Target, a lipocalin family protein from Bacteroidaceae (possibly one domain of it): MLVCLLALSAGFVSCSDDEEGFDTRLLIGRWELVSYEGYYYTPDGERIPYEEPVYGEYAEFFEDGTVYFDGDNGTWNASGNRLIVNGTEASGAFTVASLTSTELILEVSGRDEYGEYFDRTIFHRVE
Starting binder, a nanobody: DVQLQASGGGSVQAGGSLRLSCVASQNIFEYGLVGWYRQVPGSQRERVALIIGGRIRYAGSVEGRFTISRDNAKNSIYLQMNNLKPEDSAVYYCRAGGDDDYWGQGTQVTVSS

Co-folded model of the target and the binder:
Amino acid sequence: MLVCLLALSAGFVSCSDDEEGFDTRLLIGRWELVSYEGYYYTPDGERIPYEEPVYGEYAEFFEDGTVYFDGDNGTWNASGNRLIVNGTEASGAFTVASLTSTELILEVSGRDEYGEYFDRTIFHRVE
Amino acid sequence: DVQLQASGGGSVQAGGSLRLSCVASQNIFEYGLVGWYRQVPGSQRERVALIIGGRIRYAGSVEGRFTISRDNAKNSIYLQMNNLKPEDSAVYYCRAGGDDDYWGQGTQVTVSS
């Protein structure tokens, strides 16, 4: 029972593991944007998928908090498992769903006048 | 059978402006992923400006210079292109994507330095 957090031990708050940060040192470097995909839920509840393979676009993250993205310079910072980017076309607050030596996956969800949406951006590290 | 017809391309000097139009034979721009792409010979088509539901996304290289708009009453989308640069030269294609995927025939934009 996940309720064990309160009934058994207050120190057993493993639910906070979802908020652990990522290793920002792994973020540093150059990444190729390989796909952009997601879903859009209409007010009637219909799921509308979309996928855009992307070619020739790159992101580069620098230790000093700058990011270069497809001709634009901006800033980045991390807060928990979130990556915050400002000053570029890709500005936003993203969940870092995956960060390895070869793969970076950023996710965001929200709602607009057309319904709920979920976006996923997939990068591969450039050698 | 749905048809998309793009127009408004042409030649312009750097710093100039053009307005592209894309008219559909049916009302297909209201939902799904719609917008503009461009292609230089020998390269893949790249996104320029997209409307996904109530959200608009621009390629970084055109943000602040290009504006996409949609007029569902006219079955049309538009691309206002300001402060054009030689690297904007390409064939521009409109698209209406979803369960079915429709593309216009393209309109050439040439920007001279």

Numbers run sequentially along each chain as shown, not by an antibody numbering scheme. Every substitution is in the nanobody. Structures and outcomes alike are computed, and no design here has been tested at the bench.

The site on the target combines tyrosines (Y36, Y40, Y41, Y50, Y114, Y117) with many acids (E46, E52, E57, E89, D112, D119). In the starting model, the binder's R55 forms salt bridges with the target's D112 and D119, its R57 reaches Y36 and D119, and its R95 pairs with E52. The binder's L33 and I52 rest against the target's Y50, while its Y31 lies on Y114. This starting design is the first template.

## Round 1: G53I and Y58F

Substituting G53I together with Y58F is predicted to be strongly damaging, so the template stays. In the template, G53 in CDR2 makes only slight contact with the target's Y40, D112 and Y114, and Y58 has no lasting contact with the target. The new complex is not modelled reliably enough to read its contacts. One possible reason is size: isoleucine is much bulkier than glycine where the two chains already sit close.

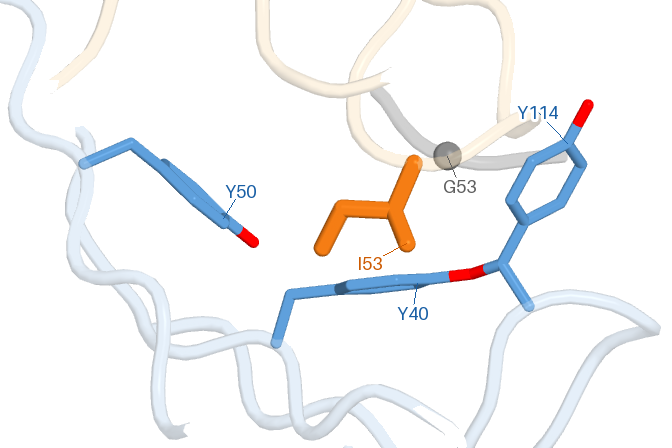
Close-up of G53I laid onto the earlier design's pose, with the old side chain in gray, the new one in orange and target residues Y40, Y50 and Y114 in blue. These views use one predicted model apiece and draw its polar contacts as dashes; the discussion ignores those that don't recur across predictions.

## Round 2: R55F and R57L

With R55F and R57L made together, the prediction is again strongly damaging. The template's R55 bridges the target's D112 and D119 and lies along Y117; R57 hydrogen-bonds to Y36, stacks against it and pairs with D119. The variant's own contacts cannot be read with confidence. Both new side chains are uncharged, so lost charge pairing with the target's acids is a likely factor, but the pair does not show which position matters more.

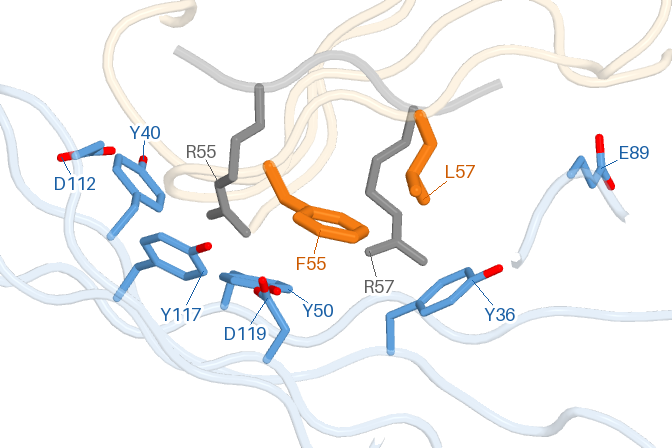
Close-up of R55F and R57L with target residues Y36, Y40, Y50, E89, D112, Y117 and D119.

## Round 3: R55W and Y58S

R55W plus Y58S is predicted to be strongly damaging, and the template is kept. Y58 has no steady partner on the target, whereas R55 holds D112 and D119 and touches Y117. The variant's placement is too uncertain to list new contacts. Tryptophan could in principle suit a neighboring tyrosine, but it carries no charge to answer the two acids, which may be why it does not serve here.

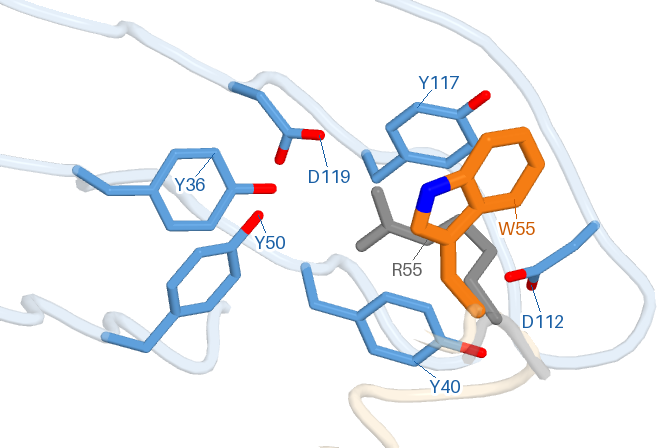
Close-up of R55W laid onto the earlier design's pose, with target residues Y36, Y40, Y50, D112, Y117 and D119.

## Round 4: I52L and R57L

The pair I52L and R57L is predicted to be tolerated, with no real change, and the template stays as it was. L52 keeps the contact with the target's Y50 and adds Y40. L57 gives up everything R57 had: the hydrogen bond and packing at Y36 and the salt bridge with D119. Framework R70 also loses its hydrogen bond to Y114. The added greasy contact at position 52 may offset some of these losses.

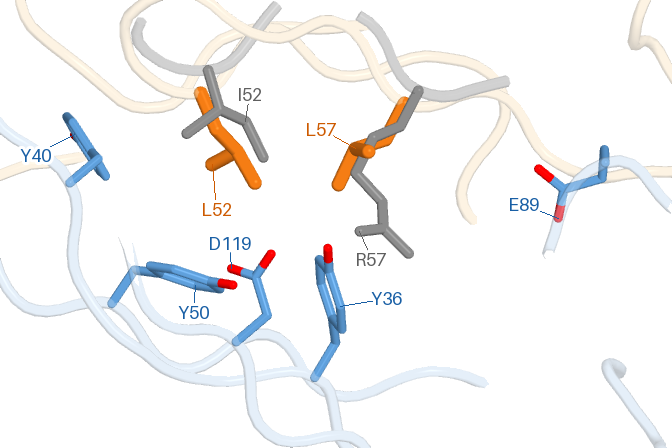
Close-up of I52L and R57L with target residues Y36, Y40, Y50, E89 and D119.

## Round 5: R55L and Y58H

Here R55L joins Y58H, and the outcome is predicted to be plainly damaging. The template's R55 makes two salt bridges, to the target's D112 and D119, while Y58 has no settled contact. The new contacts are not dependable in the model. Leucine is greasy and neutral, so it probably leaves those acids without a partner.

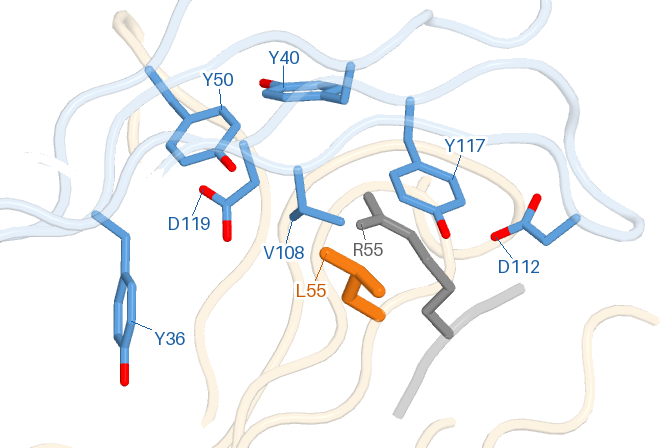
Close-up of R55L with target residues Y36, Y40, Y50, V108, D112, Y117 and D119.

## Round 6: R55F and R95K

R55F combined with R95K is predicted to be strongly damaging; the template does not change. R55 starts out bridging the target's D112 and D119, and R95 in CDR3 starts out bridging E52. What replaces these contacts is unclear from the model. K95 keeps a positive charge while F55 does not, so the lost charge at 55 is the more natural suspect, though the two effects are not separated.

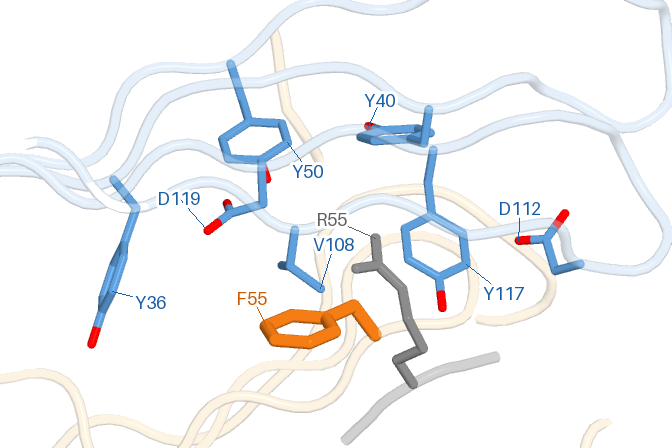
Close-up of R55F with target residues Y36, Y40, Y50, V108, D112, Y117 and D119.

## Round 7: Y58H and R95D

Y58H and R95D together are predicted to be tolerated, about level with the template, which is retained. D95 loses the salt bridge that R95 makes with the target's E52 and finds no steady contact of its own. H58 gains a hydrogen bond to E89 through its backbone, where Y58 had nothing lasting. That new bond may make up for part of the loss at 95.

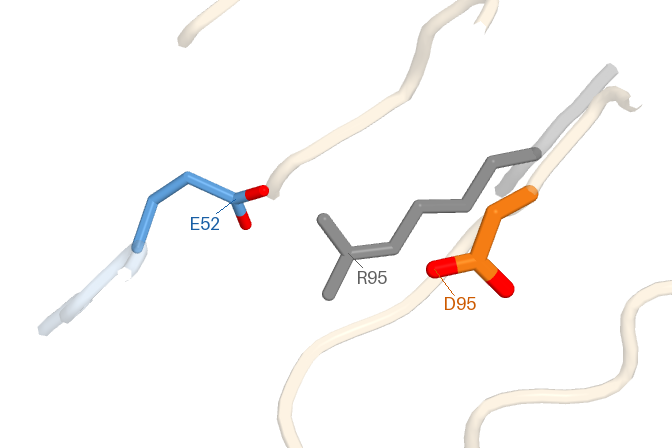
Close-up of R95D with target residue E52.

## Round 8: E30W and R95S

For E30W with R95S, the prediction is plainly damaging. E30 in CDR1 only grazes the target's Y114 in the template, and R95 pairs with E52. The variant's contacts are not resolved with any certainty. Round 7 shows that R95's salt bridge can be lost without a clear penalty in another pairing, so its loss is not a sufficient explanation here. The contacts leave the cause open.

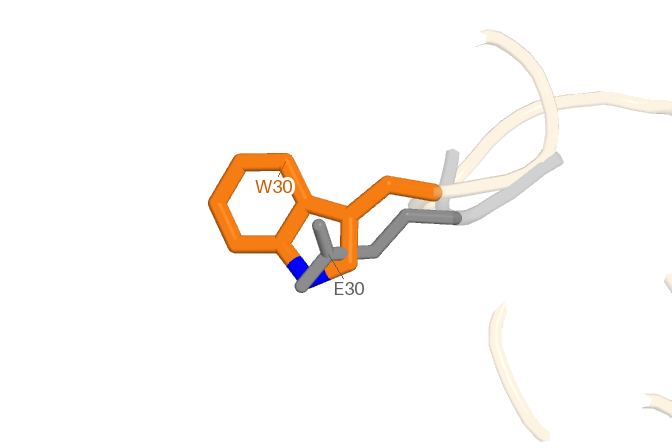
Close-up of E30W laid onto the earlier design's pose, with no target residue close enough to be drawn.

## Round 9: R55V and Y58S

R55V and Y58S, taken together, are predicted to be plainly damaging, and the template holds. R55's partners are the target's D112, D119 and Y117; Y58 has none that persist. No trustworthy picture of the new contacts emerges. Valine is both short and uncharged, so it probably cannot replace the long, positive arginine beside two acids.

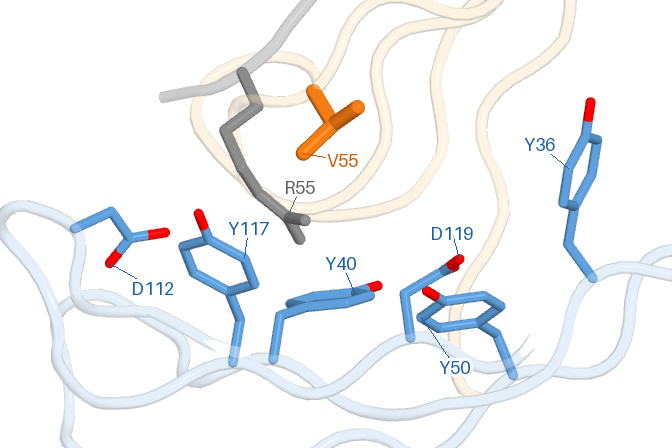
Close-up of R55V with target residues Y36, Y40, Y50, D112, Y117 and D119.

## Round 10: R55K and R57D

The double substitution R55K and R57D is predicted to be strongly damaging. In the template both arginines pair with the target's D119, R55 also with D112, and R57 also touches Y36. The new arrangement is not modelled reliably. K55 retains its positive charge, but D57 places a negative one near the target's acids, and repulsion there is a plausible cause. Lysine at 55 is therefore not judged on its own.

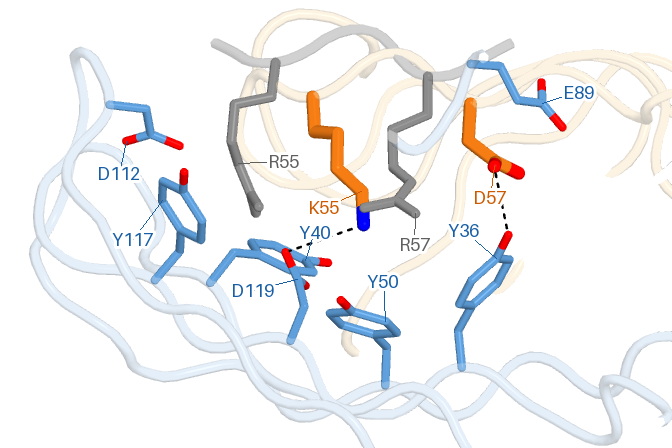
Close-up of R55K and R57D with target residues Y36, Y40, Y50, E89, D112, Y117 and D119.

## Round 11: G53S and R57I

G53S with R57I is predicted to be advantageous, and both substitutions pass into the new template. The side chain of S53 hydrogen-bonds to the backbone of the target's Y41 and touches Y114, where G53 made only slight contact. I57 gives up the salt bridge with D119 but still lies against Y36. E30 gains a backbone hydrogen bond to Y114, Y31 reaches Y41 and T42, and G54 loses its backbone hydrogen bond to D112. A small polar side chain at 53 may help by offering a hydrogen bond that glycine's lacks.

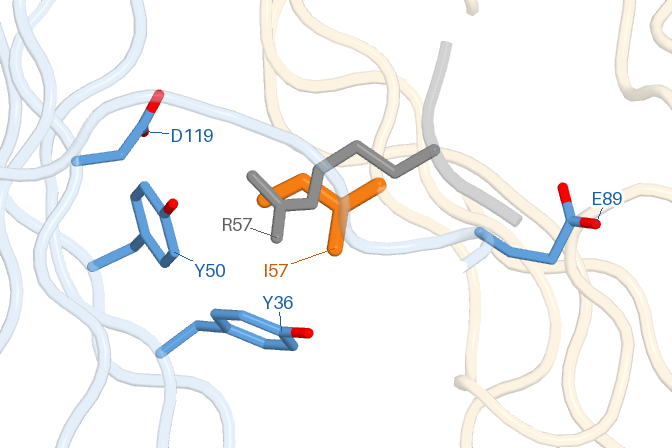
Close-up of R57I with target residues Y36, Y50, E89 and D119.

## Round 12: S53N and G54D

S53N and G54D are together predicted to be advantageous again, and the template now carries N53, D54 and I57. N53 keeps the hydrogen bond to the backbone of the target's Y41, adds one to D112, and rests on Y40, D112 and Y114. D54 touches D112 despite sharing its negative charge. Some contacts disappear: E30 and R70 lose their hydrogen bonds to Y114, and Y31 leaves Y41. The binder's D99 also comes near E46, another like charge. The longer polar side chain of N53 probably helps by reaching more partners; the contacts do not show what D54 contributes.

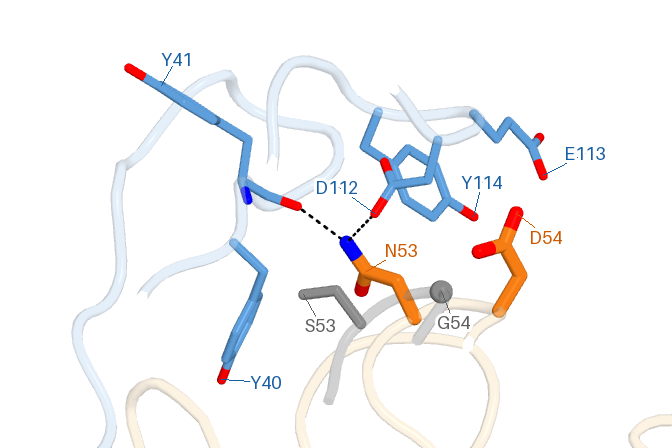
Close-up of S53N and G54D with target residues Y40, Y41, D112, E113 and Y114.

## Round 13: N53G and D54S

Replacing N53 with G and D54 with S is predicted to be strongly damaging, so neither is kept. G53 loses both hydrogen bonds, to the target's Y41 backbone and to D112, and retains only a light touch on Y40. S54 stays against D112 and hydrogen-bonds to it, relieving the like-charge approach. Losing N53's polar side chain is a likely contributor, but the two positions change together.

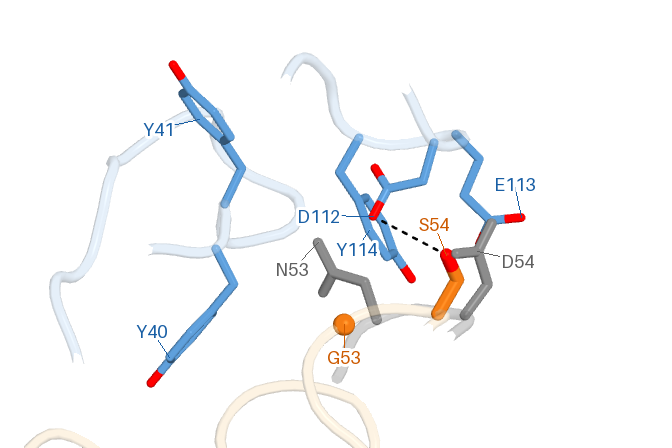
Close-up of N53G and D54S with target residues Y40, Y41, D112, E113 and Y114.

## Round 14: Y31I and L50V

Y31I plus L50V is predicted to be strongly damaging. In the template, Y31 lies against the target's T42, P43 and Y114; I31 keeps only P43. V50 has a fainter contact with E52 than L50 had. L33 also leaves E52 and I57 leaves Y36, while Y37, S43 and D54 pick up contacts with P53, Y55 and E113. Both new side chains are smaller, which may leave this surface less well covered.

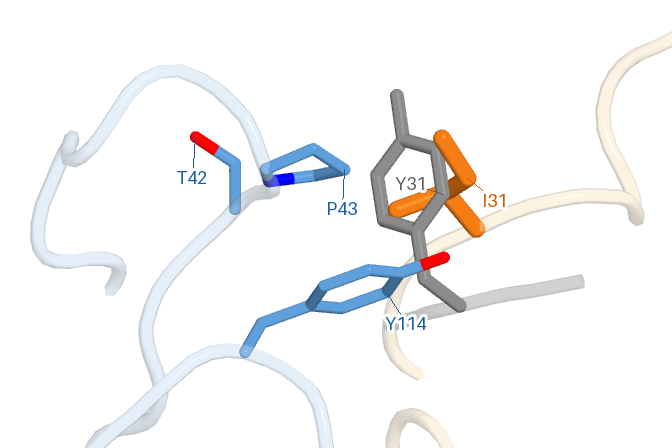
Close-up of Y31I with target residues T42, P43 and Y114.

## Round 15: L33I and R95L

The combination L33I and R95L is predicted to be plainly damaging; the template stands. I33 still meets the target's Y50 and adds Y40, but drops E52. L95 loses the salt bridge with E52 and gains no steady contact, and Y37 no longer packs against E52. Weakened contact around E52 is a reasonable explanation, without showing which substitution is responsible.

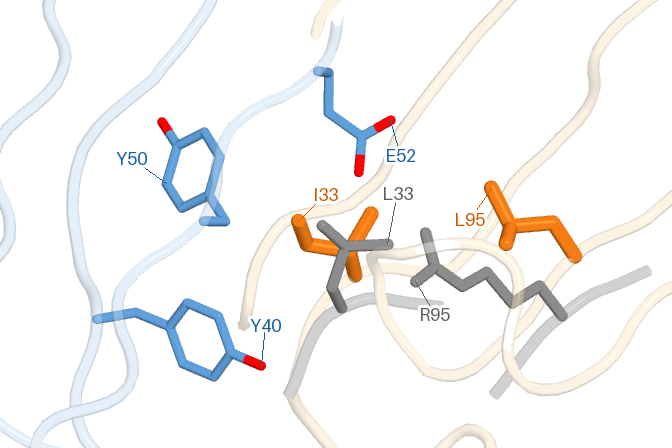
Close-up of L33I and R95L with target residues Y40, Y50 and E52.

## Round 16: Y31F and D99I

Y31F and D99I are predicted to be tolerated as a pair, with no clear gain, and are not carried forward. F31 preserves all three of Y31's contacts, with the target's T42, P43 and Y114. I99 removes the like-charge approach to E46 but makes no lasting contact itself. The kept aromatic ring probably explains why position 31 accepts this exchange.

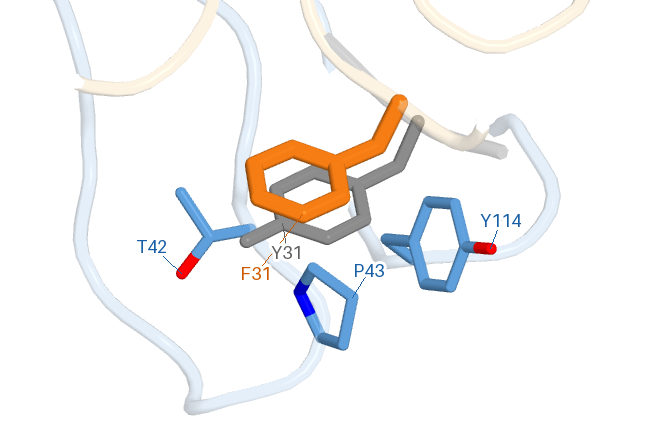
Close-up of Y31F with target residues T42, P43 and Y114.

## Round 17: Y31V and I57V

Y31V with I57V is predicted to be plainly damaging, leaving the template in place. V31 keeps the target's P43 and Y114 but loses T42. V57 still lies against Y36. Elsewhere, L33 loses E52 and N53 no longer packs against D112. Valine is smaller than tyrosine and has no ring, so it likely covers less of the surface at 31.

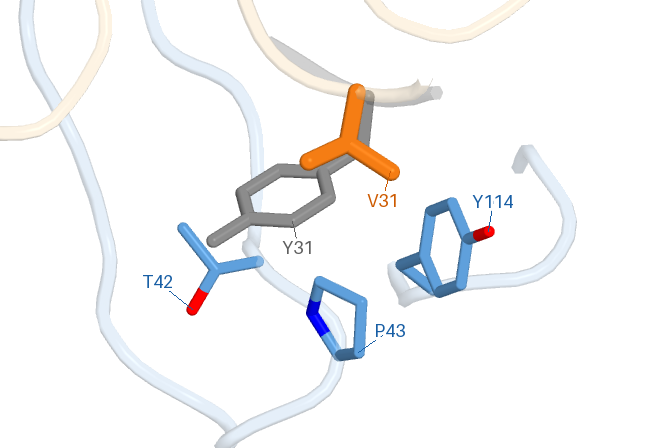
Close-up of Y31V with target residues T42, P43 and Y114.

## Round 18: N53K and R55F

N53K joined to R55F is predicted to be strongly damaging. The template's N53 hydrogen-bonds to the target's D112 and to the backbone of Y41, and R55 bridges D112 and D119. The model gives no firm view of what follows. K53 adds a positive charge near D112, but F55 removes one, and the loss of R55's pairing may outweigh the addition.

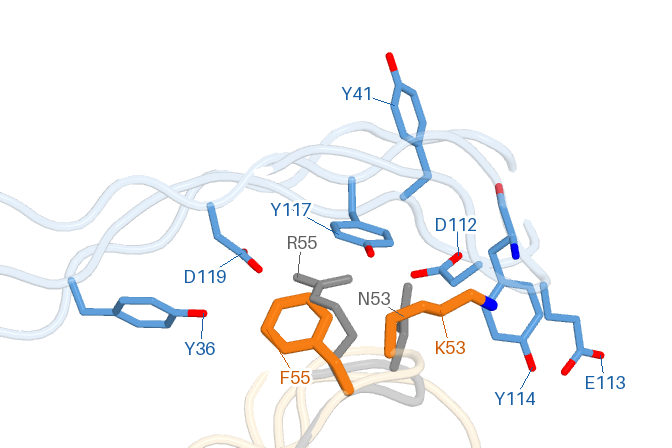
Close-up of N53K and R55F laid onto the earlier design's pose, with target residues Y36, Y41, D112, E113, Y114, Y117 and D119.

## Round 19: G32F and L50I

G32F and L50I, made together, are predicted to be strongly damaging, and the template is unchanged. G32 touches the target's Y40 only lightly, and L50 lies against E52. The variant's contacts remain unsettled. Phenylalanine is far larger than glycine, so crowding in CDR1 is possible, though L50I may share the effect.

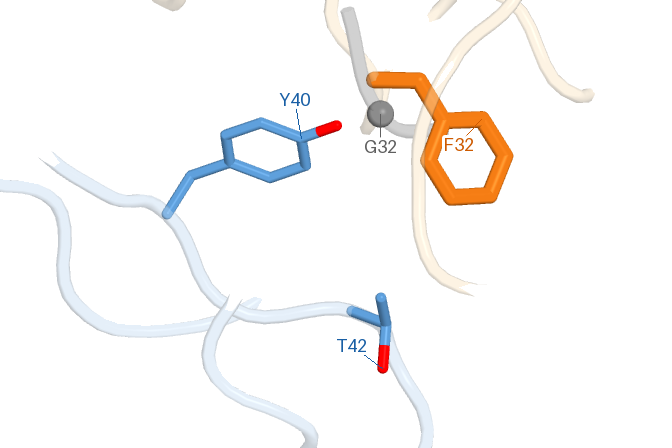
Close-up of G32F with target residues Y40 and T42.

## The final design

The best design is the template from Round 12, which differs from the start by G53N, G54D and R57I. Overall it is predicted to be strongly advantageous over the starting design, with moderate confidence in its modelled interface.

Final binder: DVQLQASGGGSVQAGGSLRLSCVASQNIFEYGLVGWYRQVPGSQRERVALIINDRIIYAGSVEGRFTISRDNAKNSIYLQMNNLKPEDSAVYYCRAGGDDDYWGQGTQVTVSS

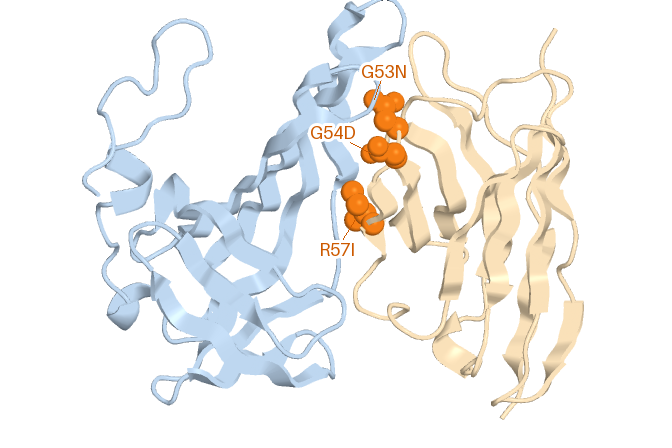
The whole final complex, target in pale blue and binder in pale orange, with the side chains that differ from the start as orange spheres.

## What this target wants from a binder

The predictions favor a long, positive side chain at binder position 55, facing the target's D112 and D119. Every substitution of R55 is damaging, whether to F, W, L, V or K, though each comes with a second change, and lysine is seen only beside R57D.

Position 53 favors a small or medium polar side chain. Serine and then asparagine accompany the two gains, with hydrogen bonds to the backbone of Y41 and, for asparagine, to D112. Glycine, isoleucine and lysine appear in damaging pairs. Aspartate at 54 belongs to the best design, but its own value is unproven.

Position 57 does not need its original arginine: isoleucine resting on Y36 is part of an advantageous pair, and leucine is tolerated in one pairing. An acid there is a poor prospect, though it is seen only alongside R55K. At 31, an aromatic ring over T42, P43 and Y114 is favored; phenylalanine is tolerated, while valine and isoleucine sit in damaging pairs.

Greasy side chains at 33 and 52 meet the target's tyrosines. Leucine is tolerated at 52, but L33I falls in a damaging pair. L50 is best left alone for now, since both V and I accompany strong losses. R95's salt bridge with E52 looks useful but not essential, because R95D is tolerated with Y58H. Y37, Q44, R47 and E63 also contribute contacts but are never varied, so their importance remains open.

Above all, the predictions advise against removing the positive charge at 55, giving up the polar contacts at 53, or placing bulk at glycine 32 without further testing.